The starting design is a 68-residue helical minibinder that rests three of its helices against the target, an HTH gntR-type domain-containing protein.

Target sequence: MGQISENPPQQRPRTLADQVHETLCEMLLSGQLKPRDRISLRDLAERLDVSMMPVREAVSRLAASGALLVEPKRAVQVPLISAAEFEDLTEMRMLTEGQAARLAAERASPEQIEEILALAARFEDLLDSAYGTAEPVAANKDLHFALYRAAGSPVLMDVIRMLWLKAGPIINYDIGVSSLPLEEEMTRSRTHHSRSHHRQLCEALEARDAEEAALAVTEDIRVASELIRARAEEELEDSRRRLLP

Starting design: GYSKEDIAWMIIIFFFSQDPSGNTKVTAEELIEVFGDYMEEDLIRRLFRSAGAERLNLKQLLQALLRQ

Folding the sequences together gives this model.
């Protein structure tokens, strides 16, 4: 019996604009770009050894989705979002990422589960050794996207990616930047909520428990968002108290 | 337009993203460059005038904002 040899349609080759776009996305997703960071198109073109045109194309794609803000005279900045928009993004992240975790528990291959477990261990190691730097931030992103990739839904992945591109520069404050005394930083690192939520997730994946996987992810998102909001509220409340006679 | 609470949130997030201590001081011109898309330039200048200083840190800026 002959073999059926129909290959799937080939995807188009990666253009220079695709490469620039992927680079910018990684910078946004991993916390390398902070709110209101300016991006010089010329500097980016020089760093990547490309002309200005692919850079403009990549930026235009991100601006259309709201991940970057294009200003007059070609300045490009990472936008700030309001507290209300942050809350709206958080609710959509819980909904979509919880569903992706549910699907991953059902669909992930053993190799994908091993990858996710290894990324969770790496994140935890970086919390122990590099809390307050960019490294745990990037490791958290890698863990989450490995999980969502295992959901096997390209449409869901596109939605989640868009949410992260808009929220990413902000959501990373939970683990990426600290001004606390070393003792308080080490205490915060040891008690960081993501440790228990990620362990819950890994146990759920090993057990193929879809509802527990979804719960672990949605609680991770909810608690992280509450901590960011609470820190901002603490600062604001402190300022209000200083206004009283 | 953004509410006072939205502006306060944005200021807090911006300062913590740059310097988690909140101790870095900025001028009105520096803040206009960063926040001109979100706040009227005249409001920013009023904050500095009401605070009576050429440079403000996060806490001073928030106090000036809350007085508005």
């Amino acid at each position: 019996m002959g073999q059926i040899s129909e290959n799937p349609p080939q995807q188009r080759p990666r253009t220079l604009a695709d490469q620039v776009h992927e680079t910018l996305c990684e910078m946004l997703l991993s916390g390398q770009l902070k709110p209101r960071d300016r991006i010089s198109l010329r500097d980016l073109a020089e760093r990547l050894d490309v002309s200005m045109m692919p850079v403009r194309e990549a930026v235009s794609r991100l601006a259309a989705s709201g991940a970057l803000l294009v200003e007059p005279k070609r300045a490009v900045q990472v936008p700030l979002i309001s507290a209300a928009e942050f809350e709206d993004l958080t609710e959509m992240r819980m909904l979509t990422e919880g569903q992706a975790a549910r699907l991953a528990a059902e669909r992930a291959s053993p190799e994908q589960i091993e990858e996710i477990l290894a990324l969770a261990a790496r994140f935890e190691d970086l919390l122990d050794s590099a809390y307050g730097t960019a490294e745990p931030v990037a490791a958290n992103k890698d863990l989450h996207f490995a999980l969502y990739r295992a959901a096997g839904s390209p449409v869901l992945m596109d939605v989640i990616r868009m949410l992260w591109l808009k929220a990413g520069p902000i959501i990373n404050y939970d683990i990426g930047v600290s001004s606390l005394p070393l003792e308080e930083e080490m205490t915060r690192s040891r008690t960081h909520h993501s440790r228990s939520h990620h362990r819950q997730l890994c146990e759920a994946l090993e057990a193929r428990d879809a509802e527990e996987a979804a719960l672990a992810v949605t609680e991770d998102i909810r608690v992280a968002s509450e901590l960011i909001r609470a820190r901002a509220e603490e600062e604001l409340e402190d300022s209000r108290r200083r206004l009283l006679p | 337009g953004y509410s006072k609470e939205d502006i306060a949130w944005m200021i807090i997030i911006f300062f913590f993203s740059q310097d988690p201590s909140g101790n870095t001081k900025v001028t009105a011109e520096e803040l206009i460059e960063v926040f001109g898309d979100y706040m009227e330039e005249d409001l920013i200048r009023r904050l500095f005038r009401s605070a009576g200083a050429e440079r403000l840190n996060l806490k001073q800026l928030l106090q000036a904002l809350l007085r508005q």

All structures and outcomes here come from computation, not from measurement. Binder helix 1 sets Trp9, Met10 and Ile13 against a largely nonpolar target surface that includes Leu80, Phe86 and Ile170. Helix 2 meets the target loops carrying Arg36 and Leu80, while helix 4 follows the target helix from Glu235 to Leu243. This design is the current lead until a variant outperforms it.

## Step 1: Asp6His

Binder Asp6, in helix 1, only grazes target Ser82, Ala83 and Ala84. With Asp6His, predicted binding is greatly reduced. The variant cannot be placed reliably on the target, and such light original contacts do little to explain why.

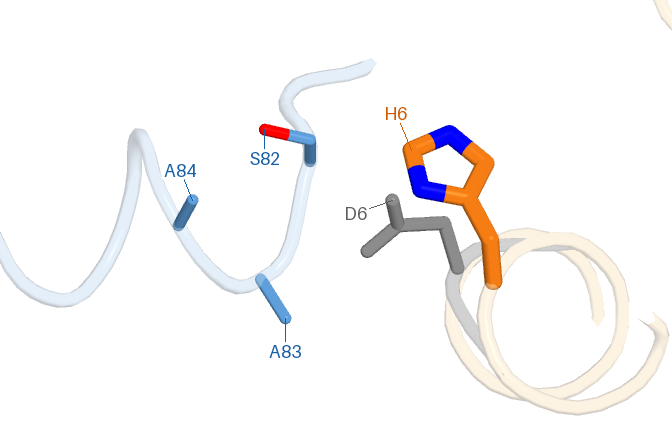
Asp6His beside target Ser82, Ala83 and Ala84, with the old side chain gray, the new one orange and target residues blue. Throughout, dashed lines are the polar contacts of just the one model drawn; the description keeps to bonds found in a majority of the models.

## Step 2: Asp6Pro

Asp6Pro replaces the same aspartate near target Ser82. It is computed to be strongly unfavorable, and no dependable binding mode emerges. Proline can disturb a helix, but since histidine also fares badly, aspartate itself may matter, perhaps because its negative charge stabilizes the start of helix 1.

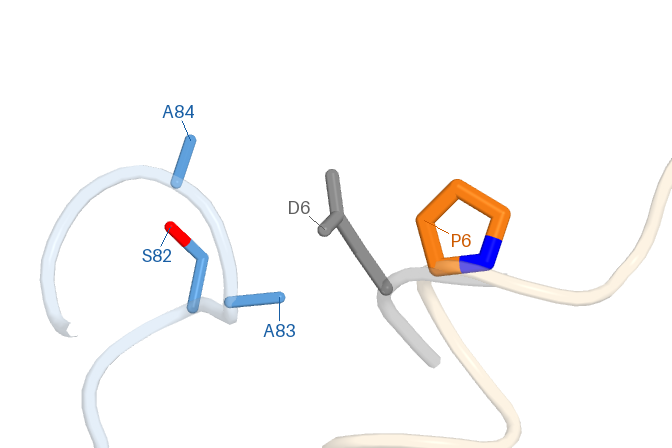
Asp6Pro next to target Ser82, Ala83 and Ala84.

## Step 3: Positions 16, 21, 62 and 67

This step combines Phe16Val, Ser21Gln, Leu62Lys and Arg67Lys. Binder Phe16 lies against target Arg231 and Glu235, and Arg67 against target Leu243. Ser21 skims target Ser179, as Leu62 does target Glu235 and Ser239. The set is predicted to weaken binding severely. The resulting complex is too uncertain to interpret, and no single substitution can be blamed.

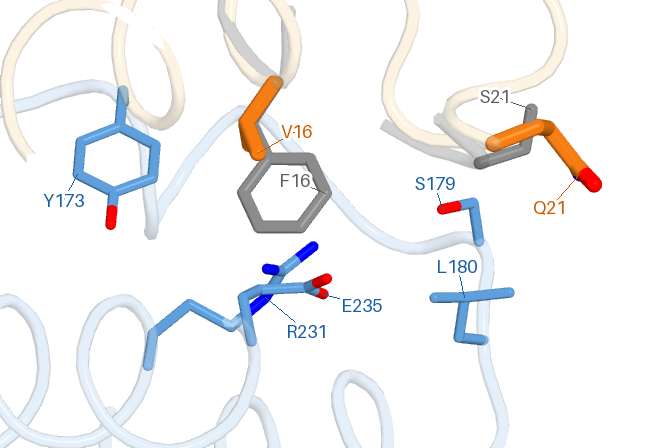
Phe16Val and Ser21Gln with target Tyr173, Ser179, Arg231 and Glu235.

## Step 4: Positions 2, 38, 63 and 66

The substitutions are Tyr2Trp, Tyr38Trp, Gln63Met and Leu66Ile. Binder Tyr38 hydrogen-bonds to target Arg36 and the Leu80 backbone. Tyr2 touches target Ser82, Gln63 target Arg242, and Leu66 the target helix around Ser239. Together they are computed to be unfavorable. Packing persists, and even grows at Met63, but Trp38 makes neither hydrogen bond, a plausible cause that this combination cannot isolate.

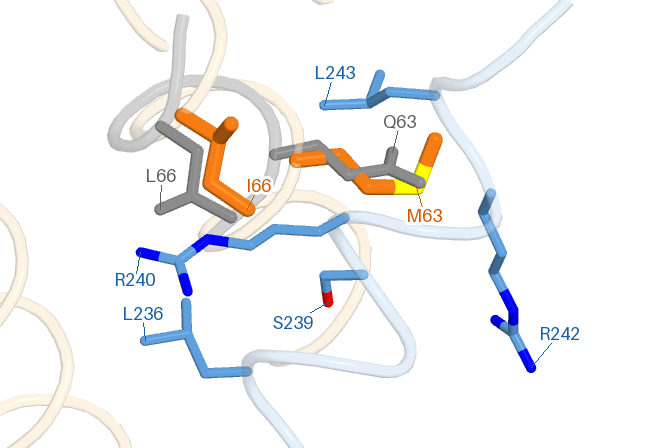
Leu66Ile and Gln63Met along target Leu236, Ser239, Arg240, Arg242 and Leu243.

## Step 5: Lys59Arg

Binder Lys59, in helix 4, forms salt bridges with target Glu235 and Asp238. Lys59Arg leaves predicted binding essentially unchanged and is not kept. The arginine gives up both bridges and lies against the like-charged target Arg242, suggesting that these bridges contribute little or that the new packing compensates.

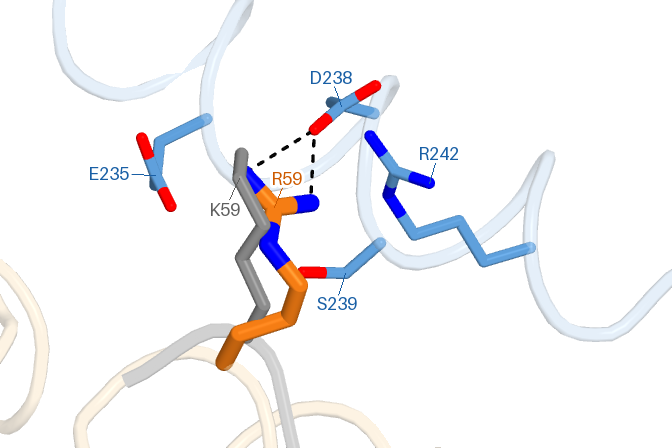
Lys59Arg among target Glu235, Asp238 and Arg242.

## Step 6: Trp9Arg

Binder Trp9 nestles among target Ser82, Ala83, Phe86, Arg229 and Ala232, and hydrogen-bonds to the backbone of target Ile81. Trp9Arg sharply reduces predicted binding. No trustworthy placement results, probably because a flexible, charged side chain is a poor replacement for a broad ring in this partly nonpolar site.

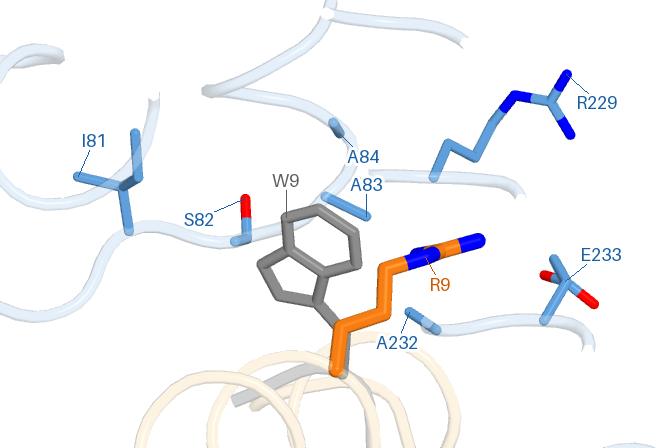
Trp9Arg overlaid on the current lead's pose, near target Ile81, Ser82, Arg229 and Ala232.

## Step 7: Trp9Tyr

Trp9Tyr puts a different aromatic residue into the same site by target Ile81 and Phe86. The substitution is computed to be highly unfavorable, with the binder's position uncertain. Taken with arginine, this suggests that the site needs the size, shape or hydrogen-bonding NH of tryptophan's indole.

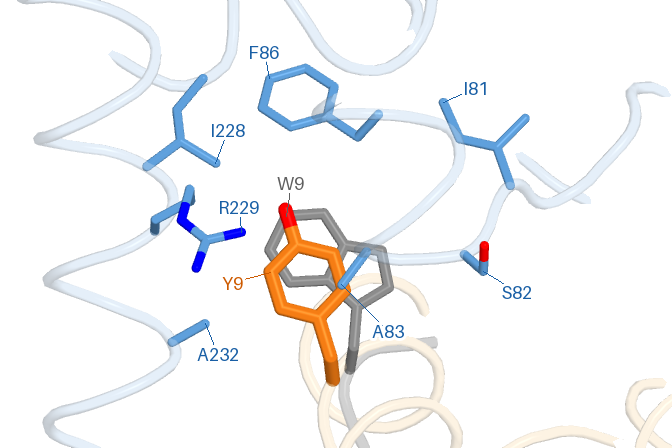
Trp9Tyr with target Ile81, Phe86, Arg229 and Ala232.

## Step 8: Leu62Ala

Leu62Ala shortens a binder side chain in helix 4 that only brushes target Glu235 and Ser239. Predicted binding is much reduced, and no reliable complex emerges. The contacts do not account for this; leucine may instead support the binder's own fold.

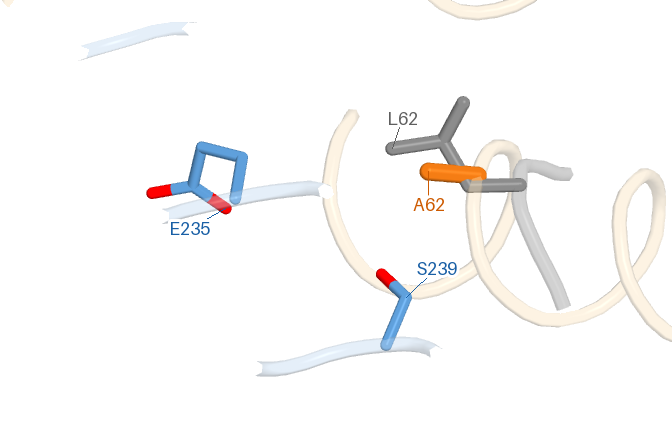
Leu62Ala opposite target Glu235 and Ser239.

## Step 9: Asp37Phe

Binder Asp37, in helix 2, forms a salt bridge with target Arg36 but also sits near the negative target Glu71. Asp37Phe is predicted to strengthen binding greatly, and this variant becomes the current lead.

The ring settles against target Leu69, Glu71, Arg74 and Gln77, and binder Tyr38 now reaches Leu69 too. Long polar side chains have hydrocarbon stems, so even a charged patch can host a ring. That packing, with relief of charge repulsion, probably outweighs losing the salt bridge, binder Tyr2's contact with target Ser82 and binder Pro20's backbone hydrogen bond to target Ser179.

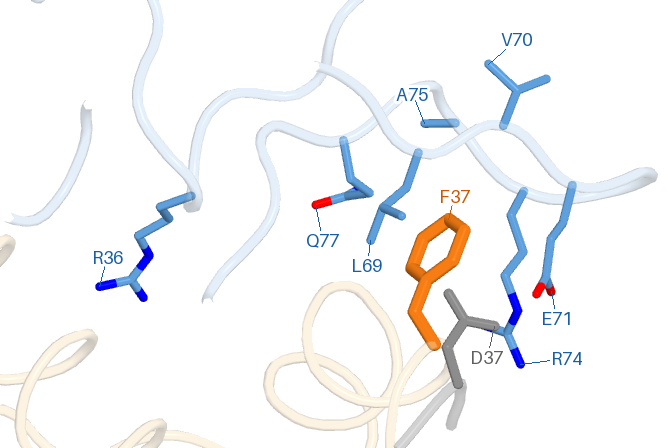
Asp37Phe amid target Arg36, Leu69, Glu71, Arg74 and Gln77.

## Step 10: Positions 8, 10, 13 and 34

Ala8Thr, Met10Ile, Ile13Ala and Val34Glu come together. Binder Met10 rests on target Leu80, Ile81 and Ser82. The others make glancing contacts: Ala8 with target Leu236, Ile13 with target Ile170 and Ile228, and Val34 around target Arg36 and Leu80. The combination is computed to be very unfavorable. Without a credible placement, lost nonpolar packing is only a guess at the cause.

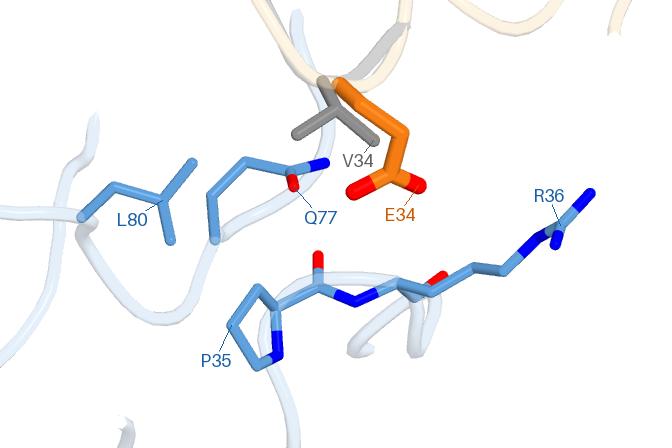
Val34Glu overlaid on the current lead's pose, near target Pro35, Arg36, Gln77 and Leu80.

## Step 11: Phe35Ile

Binder Phe35, in helix 2, leans on target Leu80. Phe35Ile is predicted to weaken binding substantially. Isoleucine hardly reaches Leu80, and among several shifts elsewhere, binder Phe37 loses target Arg74. The ring's reach and shape seem to matter beyond hydrophobicity alone.

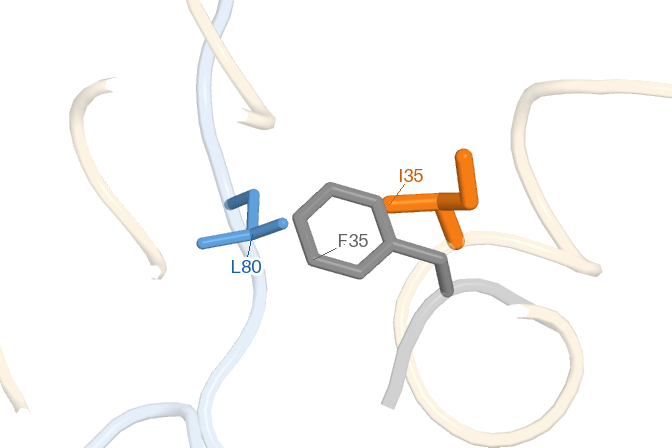
Phe35Ile beside target Leu80.

## Step 12: Tyr38Phe

Binder Tyr38 contacts target Leu69 and Leu80 and hydrogen-bonds to the Leu80 backbone. With Tyr38Phe, predicted binding is steeply reduced. The ring still meets Leu80, but the hydrogen bond and the Leu69 contact disappear. The hydroxyl probably anchors the ring, which also fits the result with tryptophan in step 4.

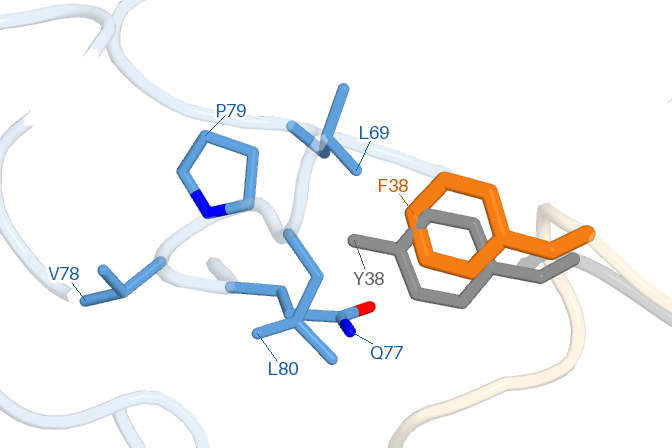
Tyr38Phe with target Leu69, Gln77 and Leu80.

## Step 13: Positions 5, 6, 14 and 18

Helix 1 receives Glu5Gln, Asp6Ala, Phe14Met and Gln18Ile. In the current lead, Glu5 grazes target Arg240, Asp6 meets target Ser82, Phe14 covers target Pro35, Arg36 and Leu80, and Gln18 touches that same arginine. The group is computed to be strongly unfavorable. Ala6 has no lasting contact and Met14 keeps only Leu80, while Ile18 still meets Arg36. Steps 1 and 2 make the loss of Asp6 a suspect, though its share is unknown.

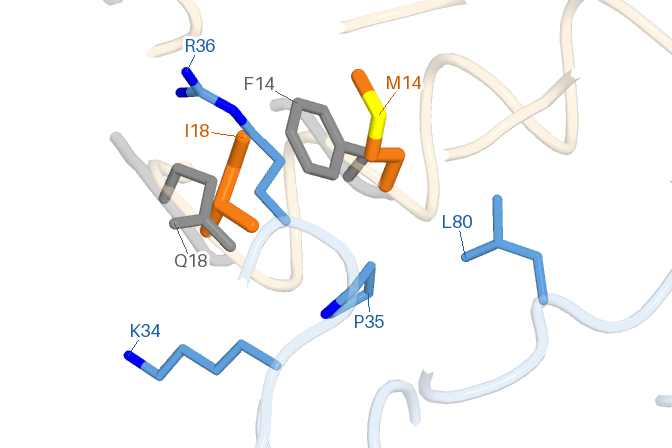
Phe14Met and Gln18Ile near target Lys34, Pro35, Arg36 and Leu80.

## Step 14: Positions 18, 37, 62 and 66

This step makes Gln18Tyr, Phe37Leu, Leu62His and Leu66Met. Binder Gln18 touches target Arg36, and Phe37 the patch around target Leu69. Both binder leucines meet target Ser239, with Leu66 also reaching target Arg240 and Leu243. Predicted binding is heavily reduced. Tyr18 and His62 stay in contact, but Leu37 loses target Gln77 and Met66 has no stable partner. Poorer packing by helices 2 and 4 may contribute, as may replacing Leu62.

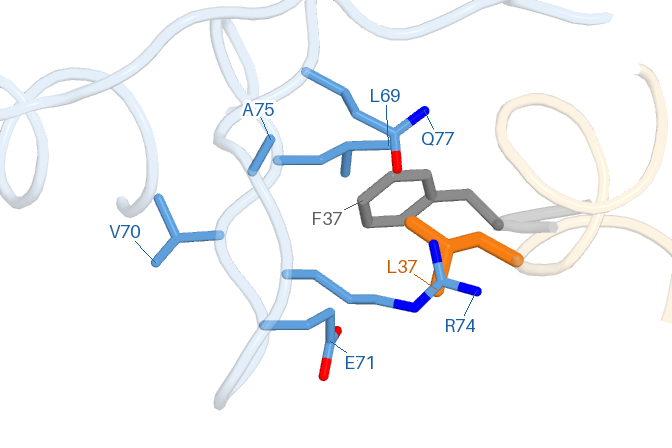
Phe37Leu among target Leu69, Glu71, Arg74 and Gln77.

## Step 15: Positions 11, 12, 14 and 63

The substitutions are Ile11Met, Ile12Val, Phe14Ala and Gln63Glu. Binder Ile11 has no consistent target contact, while Ile12 lies on target Ala232, Glu235 and Leu236. Phe14 covers target Pro35, Arg36 and Leu80, and Gln63 meets target Arg242. The set is computed to be favorable, and all four pass into the current lead.

Glu63 forms a salt bridge with Arg242, Val12 keeps its partners, and Met11 remains unengaged. Ala14 loses Pro35, but binder Phe15 now reaches target Arg36 and binder Gln18 hydrogen-bonds to that arginine's backbone. The new charge pair and a closer fit around Arg36 are both plausible reasons, but neither is tested alone.

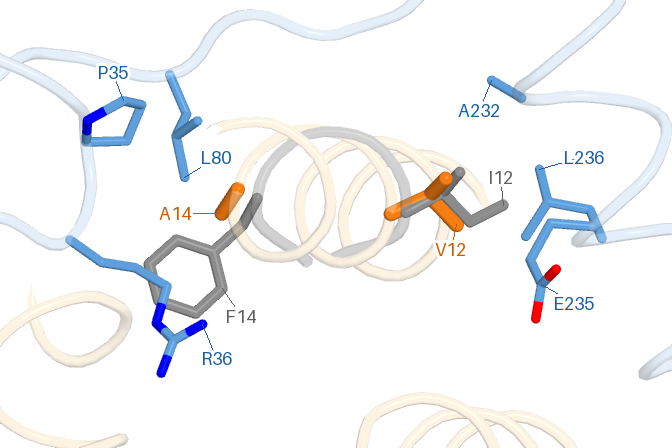
Ile12Val and Phe14Ala with target Pro35, Arg36, Leu80, Ala232, Glu235 and Leu236.

## What the target wants

The best design overall comes from step 15 and carries Ile11Met, Ile12Val, Phe14Ala, Asp37Phe and Gln63Glu. Its predicted binding is greatly improved over the start, and its interface is modelled with confidence.

Final design: GYSKEDIAWMMVIAFFSQDPSGNTKVTAEELIEVFGFYMEEDLIRRLFRSAGAERLNLKQLLEALLRQ

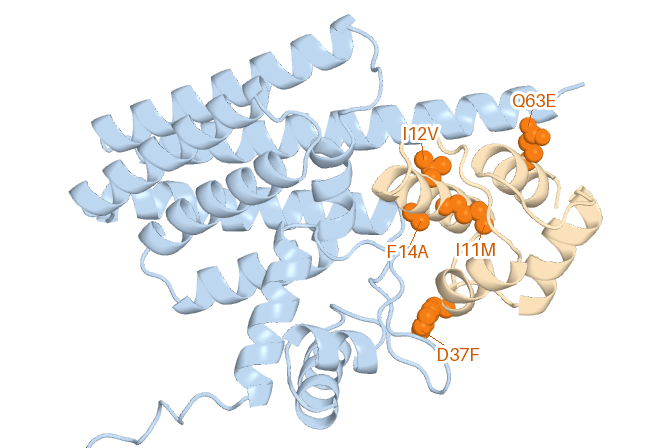
The whole final complex, with the target pale blue, the binder pale orange and side chains that differ from the start as orange spheres.

The predictions favor a binder built around aromatic anchors: tryptophan at 9 against target Phe86 and Ala232, phenylalanine at 35 on target Leu80, phenylalanine at 37 across target Leu69, Glu71, Arg74 and Gln77, and tyrosine at 38 bonding to the target Leu80 backbone. They also favor keeping binder Asp6 and Leu62, despite their modest contacts. A small residue at 14 and a glutamate at 63 facing target Arg242 are supported only as part of a group, while position 59 accepts lysine or arginine.

The predictions argue against arginine or tyrosine at 9, isoleucine at 35, aspartate at 37 and loss of the hydroxyl at 38, as well as histidine or proline at 6 and alanine at 62. At the aromatic anchors, even a conservative substitution can carry a large predicted cost.